# Reading a Binder Interface on the Curli Protein CsgB

The target is CsgB, a curli production assembly protein from Pseudomonas taeanensis; in bacteria that make curli, CsgB helps start the growth of these surface fibres. The sequence used here may be one domain of it.

Target sequence, CsgB: MRTGIATALLALCELAAPLSAADLADNFDLAVGGGWSALAQAWQGGQRAYVIQHGSAQQAQLSQQGRGSLALIVQAGAEQEAAILQQGEQQMAAISQFGYGNAASISQVGADNRALIVQSGTANGARIEQAGDGLSSGIRQFGNGQNVLVRQYR

The site lies near the end of the chain. Its core is two stretches of strand, roughly L135 to N144 and Q146 to Y153, with R114 on a neighbouring strand and D112 and G134 in loops. It offers exposed strand backbone, small and polar side chains, a few greasy ones such as V148 and V150, and several arginines.

The binder is a minibinder of 70 residues.

Starting binder sequence: MKKFKFYDEDGDLISELELELGDGYIEAEQWAKDDDDDDKEKLLFRLRYDNDDDDDEELKIEYDIKFKEE

The two are predicted to dock like this:
Amino acid sequence: MRTGIATALLALCELAAPLSAADLADNFDLAVGGGWSALAQAWQGGQRAYVIQHGSAQQAQLSQQGRGSLALIVQAGAEQEAAILQQGEQQMAAISQFGYGNAASISQVGADNRALIVQSGTANGARIEQAGDGLSSGIRQFGNGQNVLVRQYR
Amino acid sequence: MKKFKFYDEDGDLISELELELGDGYIEAEQWAKDDDDDDKEKLLFRLRYDNDDDDDEELKIEYDIKFKEE
């Protein structure tokens, strides 16, 4: 059986992150009001990216330019796509996908922006685009065939 | 497909939402930092849609800014 495992994009070490990806996933739950705080507490000031993939045909892309940004992608199921693009400083982005054929992308330009996408189900699409400072957006989809795009400028 | 544009008090566009409804539950939210307190966030909008209830198909938009549906 082939399991999709993606390596975090930390430039310092391939062997282990200071925090395990499982620990971050266990503490990351934006739906219960603790997610952003837990993510901020796990973040240690550097540029950090975590990808956790379980299942088959999962695709994740992360691009971080600047400083102090944190990105997390969690995928479970099959044939799901996730992308996080961060430019600037202190960006926080998370994508959680559970199911089949979901697609999500987050693009952040500026400083102190936060974005969350949670998808559960089949063939859902979500996109968040933020350009500014101190912006927060979230999309939660629990169903099938839903598409949501949010653009936030200020 | 539904499209929404949100504007500030000066009439400047601050966000856009595009939505294609399917089965189930959708929630989309936007927050911004409070002008007076960087530690606080204020809700700009929250859209909720759930078509799994019995007879009720509800699209609820809660907002603290102007919006315009296209």

Binder strand 2 runs along target residues N147 to Y153, and binder strand 3 runs along G134 to F142. Both pair with the target through backbone hydrogen bonds, while side chains add packing and charge contacts. Structures and binding outcomes alike are computed from predicted models, not measured in a laboratory.

Each variant below starts from the working design, meaning the best one so far. Try to answer each question before reading on.

## 1. L19H

Binder residue L19 sits on strand 2. What does the replacement L19H, a greasy side chain for a polar ring, do?

Prediction: the variant is predicted to bind more weakly, so the working design stays as it was. Leucine packs against the target's V148. The model gives histidine no reliable placement, so its new contacts are unknown. A likely reason is that a polar ring is a poorer partner for valine than leucine is.

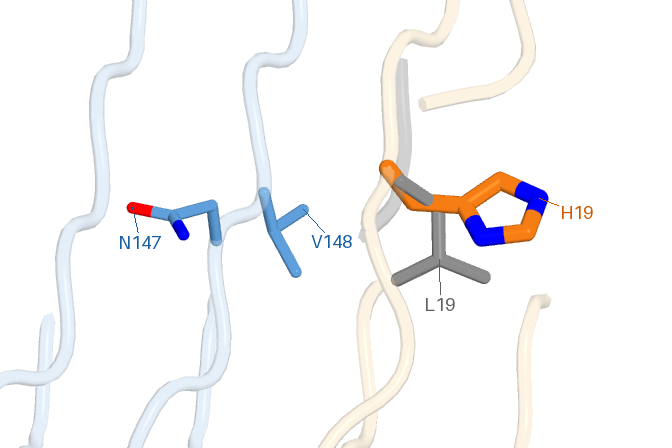
Close-up of L19H near target residues N147 and V148, with the old side chain in gray, the new one in orange and the target in blue. The close-ups each come from a single predicted structure, whose polar contacts are dashed; the description keeps to bonds found in a majority of the models.

## 2. E20L

One step along strand 2 is binder residue E20. Does E20L, which trades a charged side chain for a greasy one, help or hurt?

Prediction: this replacement is predicted to weaken binding, and it is not kept. Glutamate hydrogen-bonds to the target's N147 and packs on it, besides pairing through the backbone. Leucine's position is too uncertain in the model to list its contacts. Since leucine's side chain cannot hydrogen-bond, losing that link to a polar asparagine may be the cost.

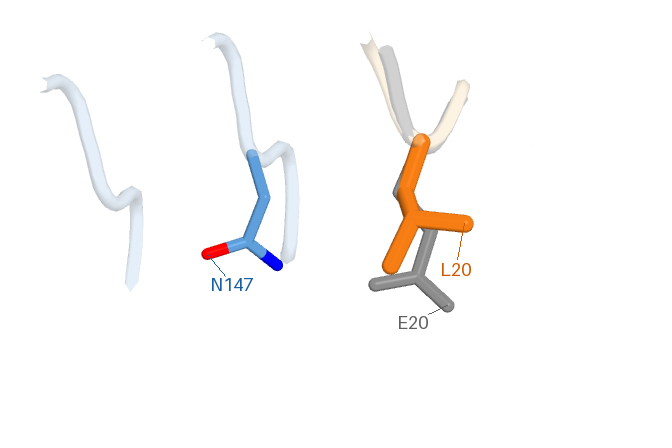
Close-up of E20L beside target residue N147.

## 3. E41R

Binder residue E41 is on strand 4, at the edge of the interface. What follows from E41R, a full reversal of charge?

Prediction: the variant is predicted to bind more tightly, and E41R is carried forward. The old glutamate forms a salt bridge with the target's R114 and a hydrogen bond to S136. The new arginine keeps the S136 bond, forms a salt bridge with D112, and reaches the backbone of D112, G134 and L135. It also sits close to R114, a like charge. The gain probably reflects the attraction to D112 and the added hydrogen bonds outweighing that repulsion.

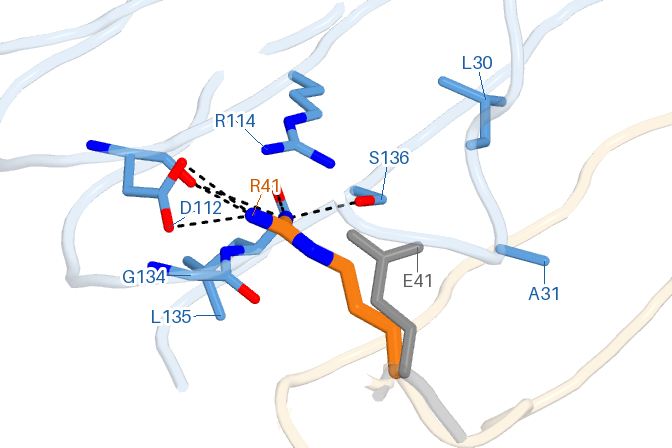
Close-up of E41R with target residues L30, A31, D112, R114, G134, L135 and S136.

## 4. L17V and Q30N

Two replacements arrive together: L17V on strand 2 and Q30N on strand 3, each giving a somewhat smaller side chain of similar character. Where does the pair lead?

Prediction: together they are predicted to bind more tightly, and both join the working design. L17 only grazes the target's V148, L149 and V150, whereas V17 packs on V150. Q30 packs on S137, V150 and Q152; N30 hydrogen-bonds to S137 and still packs on Q152. Both changes look plausible as contributors, but nothing here separates them.

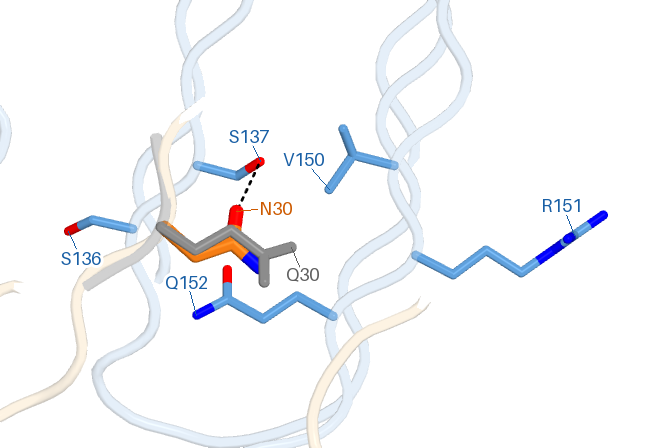
Close-up of Q30N with target residues S136, S137, V150, R151 and Q152.

## 5. E16Y and L44Y

This variant places two tyrosines, E16Y on strand 2 and L44Y on strand 4. Can the aromatic rings find a home?

Prediction: the pair is predicted to bind much more weakly, and neither is kept. E16 holds a salt bridge with the target's R151 and a hydrogen bond to Y153; L44 only skims Q152 and R154. In the new model the binder shifts, and neither tyrosine keeps a steady contact. Loss of the charge pairing at position 16 may contribute, but the two replacements cannot be told apart.

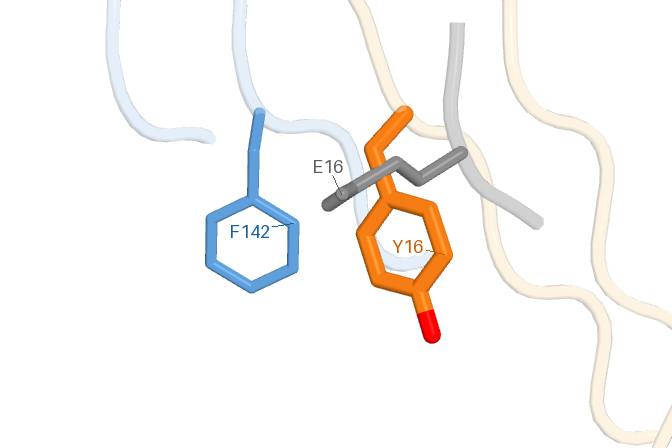
Close-up of E16Y near target residue F142, with the old binder laid onto the new pose.

## 6. G22H

Binder residue G22 lies in the loop between strands 2 and 3. What does G22H, a ring where there was no side chain, do?

Prediction: the variant is predicted to bind much more weakly, and glycine stays. G22 lies lightly against the target's N144, G145 and Q146. H22 instead packs on L135 and Q152, a different part of the site, while the backbone bond between the binder's D23 and N144 disappears. A plausible reading is that the turn has little room for a bulky side chain.

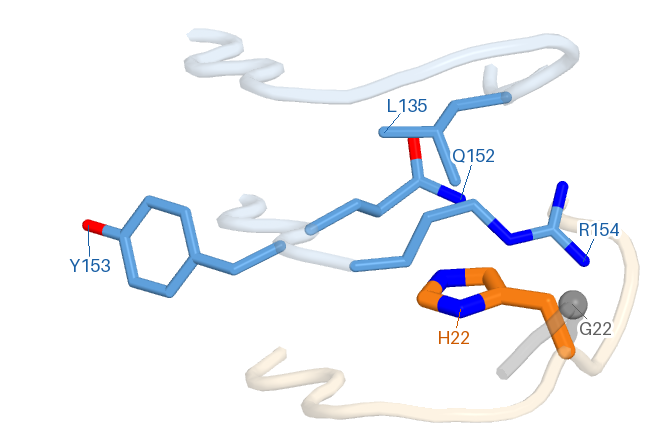
Close-up of G22H with target residues L135, Q152, Y153 and R154, the old binder laid onto the new pose.

## 7. K33E

Binder residue K33 is near the end of strand 3. How much does K33E, another charge reversal, matter?

Prediction: the variant is predicted to bind about as tightly as the working design, which remains unchanged. Lysine forms a salt bridge with the target's D112; glutamate puts a like charge there instead. Backbone pairing and packing with G134 survive in both. Those shared contacts may be what counts most at this position.

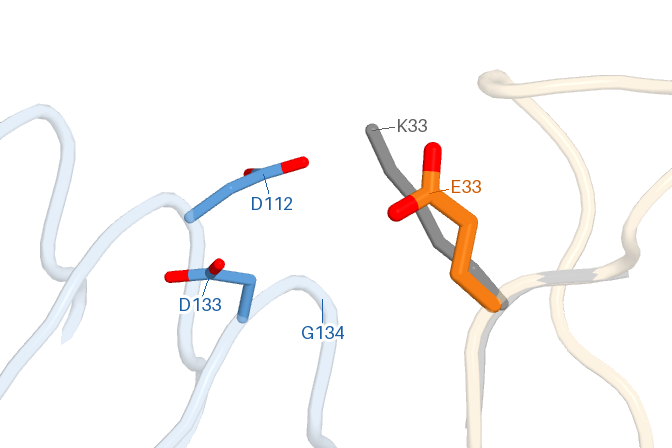
Close-up of K33E with target residues D112, D133 and G134.

## 8. E27Q

Binder residue E27 sits mid-strand on strand 3. Does its charge matter, if E27Q keeps the size but removes it?

Prediction: binding is predicted to be nearly unchanged, and E27 is retained. Glutamate has a salt bridge with the target's R140 and packs on it. Glutamine loses both but keeps the backbone bond to R140. The salt bridge therefore seems to add little here, perhaps because the backbone pairing persists without it.

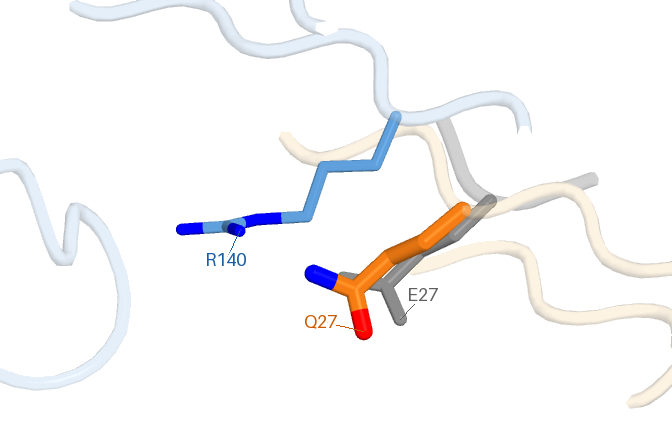
Close-up of E27Q beside target residue R140.

## 9. A28V and Y63K

Next come A28V on strand 3 and Y63K in a loop away from the target. What can two such quiet positions do?

Prediction: the pair is predicted to bind more tightly, and both are carried forward. Yet the contacts hardly show why. Residue 28 lies lightly against the target's G138, I139, V148 and V150 before and after, and residue 63 has no steady contact either way. Some contacts elsewhere are even lost, including the salt bridge from the binder's E29 to R140. The cause, and the share due to each replacement, stay open.

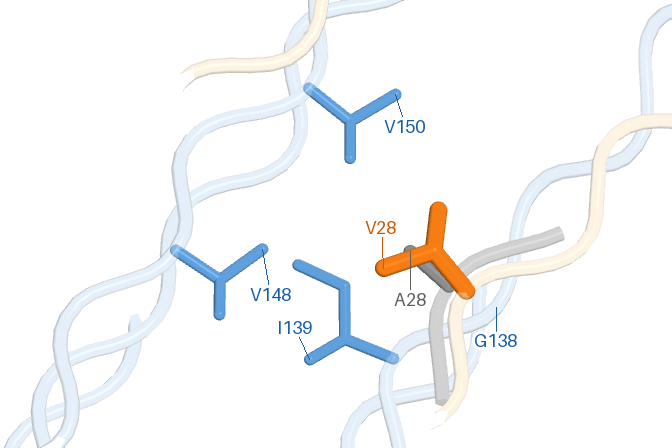
Close-up of A28V with target residues G138, I139, V148 and V150.

## 10. E62D

Binder residue E62 is in a loop and has no steady contact with the target. What does E62D, the same charge on a shorter side chain, change?

Prediction: the variant is predicted to bind much more tightly, and E62D enters the working design. D62 does not touch the target either. The one gain listed is elsewhere: the side chain of the binder's S15 now hydrogen-bonds to the backbone of R151. That seems a small change for so large an effect, so the contacts do not really explain it.

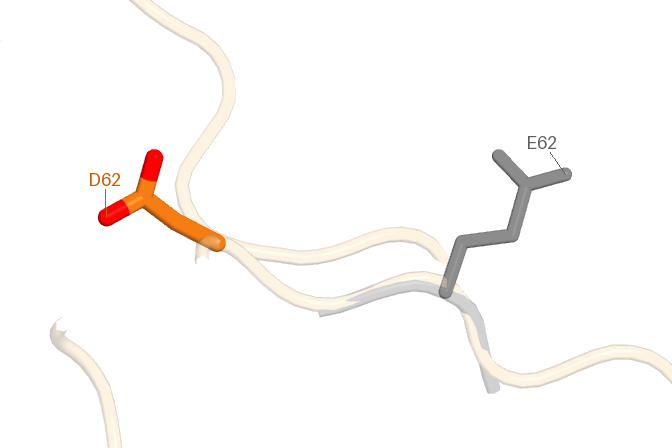
Close-up of E62D, with the old binder laid onto the new pose and no target residue near enough to draw.

## 11. L13Y and E16Y

Tyrosine returns to position 16, this time alongside L13Y in the loop just before strand 2. Does the new company change the picture?

Prediction: the combination is predicted to bind much more weakly, and both replacements are dropped. Residue 13 packs on the target's Y153 as leucine or tyrosine. At position 16, tyrosine packs on L149 and R151 and keeps the backbone pairing, but gives up glutamate's salt bridge with R151 and its bond to Y153. That lost charge pairing is a reasonable suspect, though L13Y cannot be cleared.

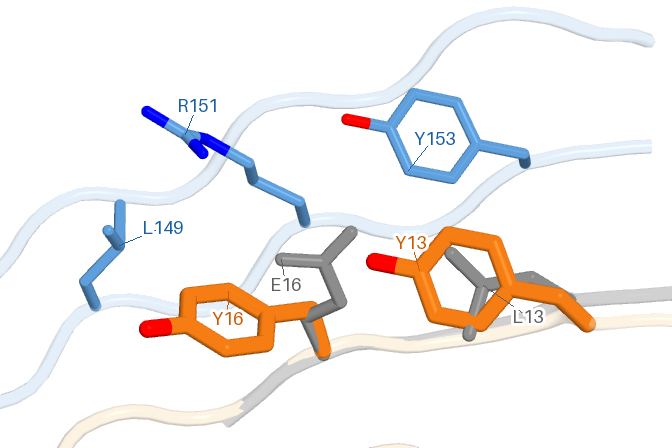
Close-up of L13Y and E16Y with target residues L149, R151 and Y153.

## 12. W31T

Binder residue W31 is on strand 3. What happens when W31T swaps a large aromatic side chain for a small polar one?

Prediction: the variant is predicted to bind more weakly, and tryptophan stays. W31 packs on the target's V32, G33 and S136. Threonine keeps the backbone bonds to S136 and Q152 and adds a hydrogen bond to S136, but loses the packing. The lost bulk probably costs more than the new polar contact returns.

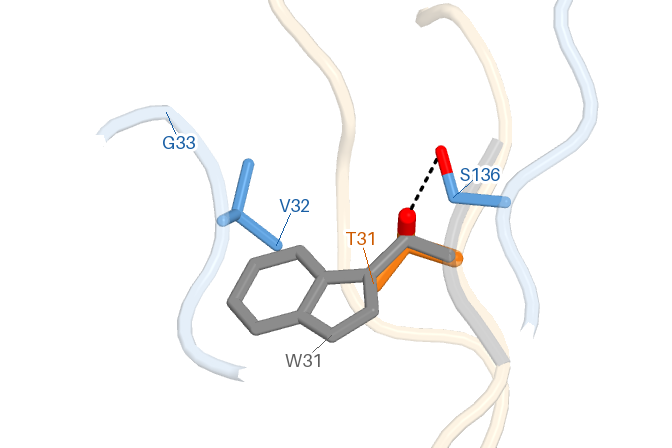
Close-up of W31T with target residues V32, G33 and S136.

## 13. R41E

The replacement R41E restores the original glutamate on strand 4, now within a changed binder. Is the position still sensitive to charge?

Prediction: the variant is predicted to bind much more weakly, and R41 is kept. Arginine's salt bridge with the target's D112 and its hydrogen bonds to S136 and to the backbone of D112 and L135 all vanish. Glutamate merely comes near G34, R114 and S136. As before, the likely reason is that positive charge suits D112.

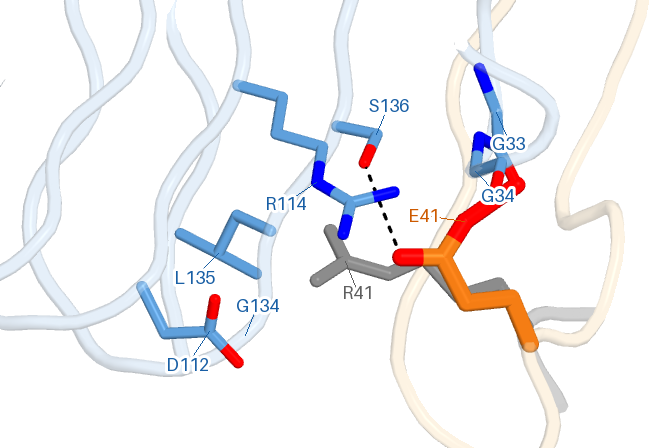
Close-up of R41E with target residues G33, G34, D112, R114, G134, L135 and S136.

## 14. E18I

Binder residue E18 lies on strand 2. Can it become greasy, as in E18I?

Prediction: the variant is predicted to bind about equally well, so the working design does not change. Both side chains pack on the target's L149, and the backbone bond there persists. Isoleucine gives up the salt bridge with R151. That charge contact appears dispensable, perhaps because a greasy side chain also suits L149.

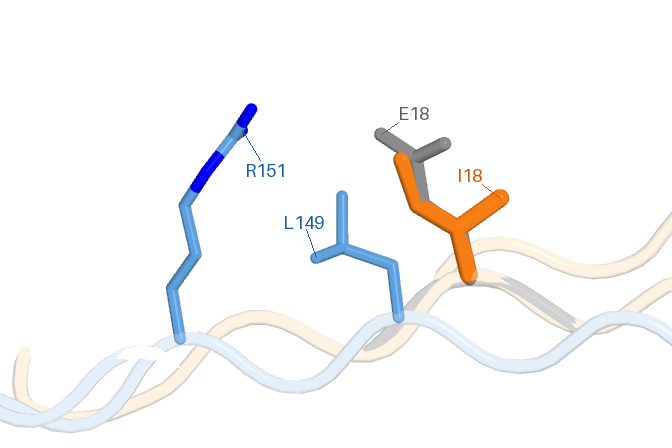
Close-up of E18I with target residues L149 and R151.

## 15. L19F

Position 19 on strand 2 comes up again, now with L19F. Will a larger greasy side chain serve?

Prediction: the replacement is predicted to weaken binding, and leucine remains. Both residues pack on the target's V148, so the local contact looks alike. Elsewhere, some contacts go, among them the salt bridge from the binder's D35 to R154. Phenylalanine's size may fit less comfortably, but this is only a tentative reading.

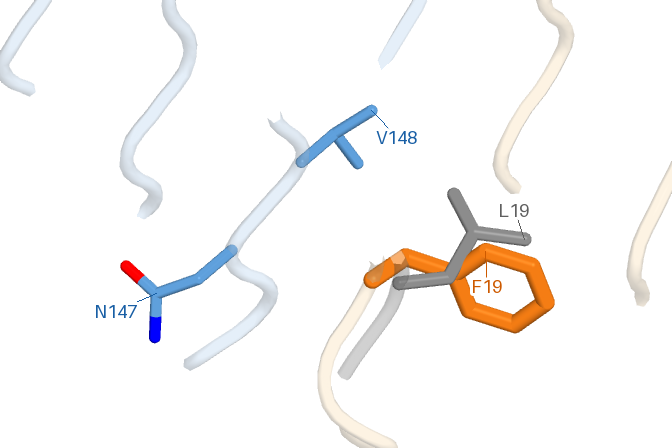
Close-up of L19F with target residues N147 and V148.

## 16. D23E and A32G

This variant joins D23E, in the loop before strand 3, with A32G on strand 3. Do two modest changes in size matter?

Prediction: the pair is predicted to bind more weakly, and both are set aside. E23 keeps the backbone bonds to the target's N144 and Q146 and adds a side-chain bond to N144. G32 loses slight contacts with L135 and R154. Nearby, the binder's K33 loses its salt bridge with D112 and its backbone bond to G134. Those losses may matter, but neither replacement can be singled out.

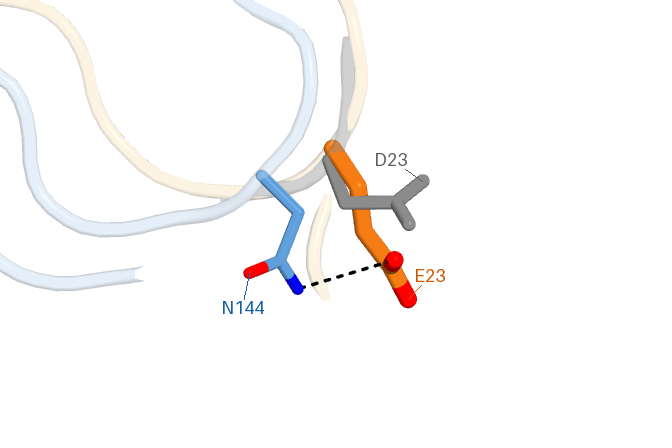
Close-up of D23E beside target residue N144.

## 17. L21D and E27D

Here L21D, in the loop after strand 2, is paired with E27D on strand 3. What does the extra acid, plus a shortened one, bring?

Prediction: together they are predicted to bind more weakly, and neither is adopted. Residue 21 only brushes the target, near Q146 before and G145 after. D27 keeps its backbone bond to R140 but loses the salt bridge and packing. E27Q lost those same contacts at little predicted cost, so their absence alone is a poor explanation. The contacts leave the cause unsettled.

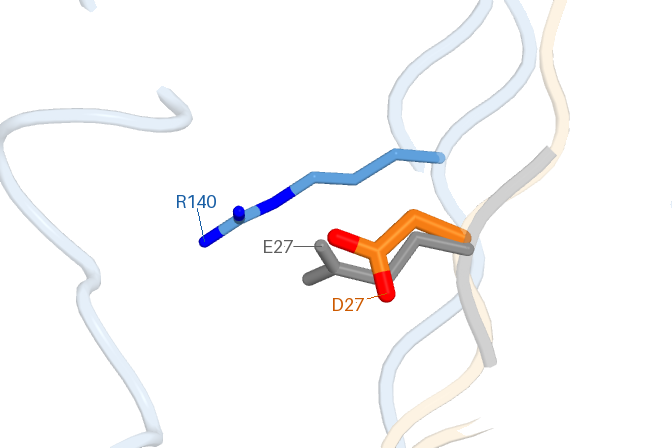
Close-up of E27D beside target residue R140.

## 18. E29L

Binder residue E29 is on strand 3. Does E29L, a greasy side chain in place of an acid, gain a foothold?

Prediction: the variant is predicted to bind more weakly, and E29 stays. Glutamate contributes a backbone bond to the target's G138. Leucine keeps it and also packs on F28, D29 and V32. On contacts alone this looks like an improvement, so they do not explain the result.

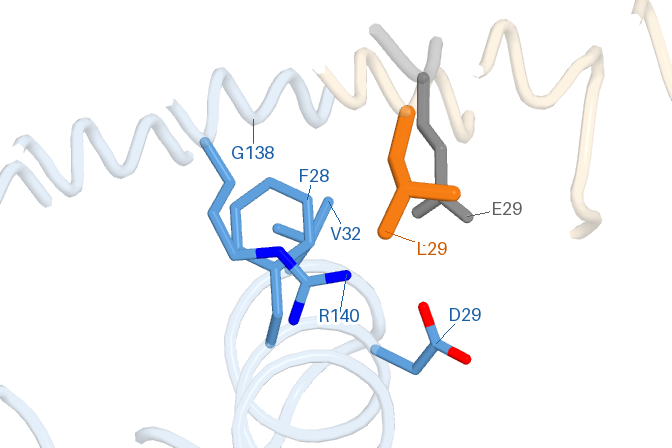
Close-up of E29L with target residues F28, D29, V32, G138 and R140.

## The design at the end

The best design overall is the working design left after E62D. It carries L17V, A28V, Q30N, E41R, E62D and Y63K, and is predicted to bind much more tightly than the starting binder.

Final binder sequence: MKKFKFYDEDGDLISEVELELGDGYIEVENWAKDDDDDDKRKLLFRLRYDNDDDDDEELKIDKDIKFKEE

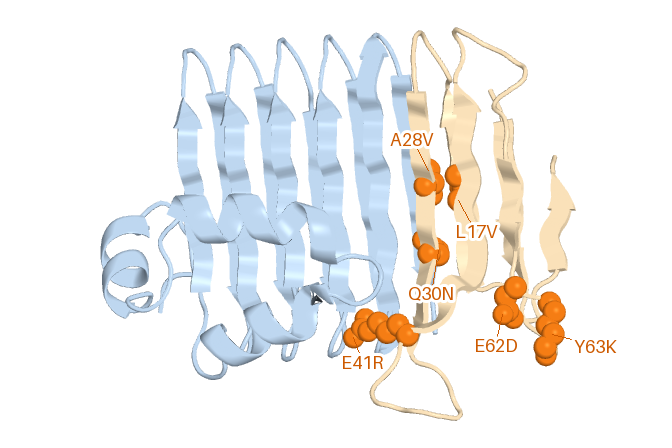
The whole final complex, with the target in pale blue, the binder in pale orange and the side chains that differ from the start as orange spheres.

## What this target wants from a binder

The predictions favor a binder whose strands 2 and 3 pair with the target's exposed strands. Pairing alone is not enough, however: several weaker variants keep their backbone bonds.

The clearest side-chain lesson is at position 41, where arginine is favored over glutamate in both directions tested. A positive side chain there can meet D112 and nearby backbone. At position 31 the predictions favor a broad aromatic side chain over threonine, and at position 19 leucine over histidine or phenylalanine beside V148. At position 20, glutamate, which can bond to N147, is favored over leucine.

Not every charge contact matters equally. E18I, E27Q and K33E each lose a salt bridge with little predicted change, so these positions have some freedom. Position 16 calls for more caution: tyrosine appears in two much weaker variants, always with a partner, so keeping glutamate opposite R151 is sensible but not proven necessary.

The predictions advise against histidine at G22, in the tight loop, and against leucine at E29, even though it gains packing. Valine at 17 and asparagine at 30 are favored as a pair, as are valine at 28 and lysine at 63. Finally, E62D shows that a residue away from the interface can carry a large predicted effect that the contacts do not explain.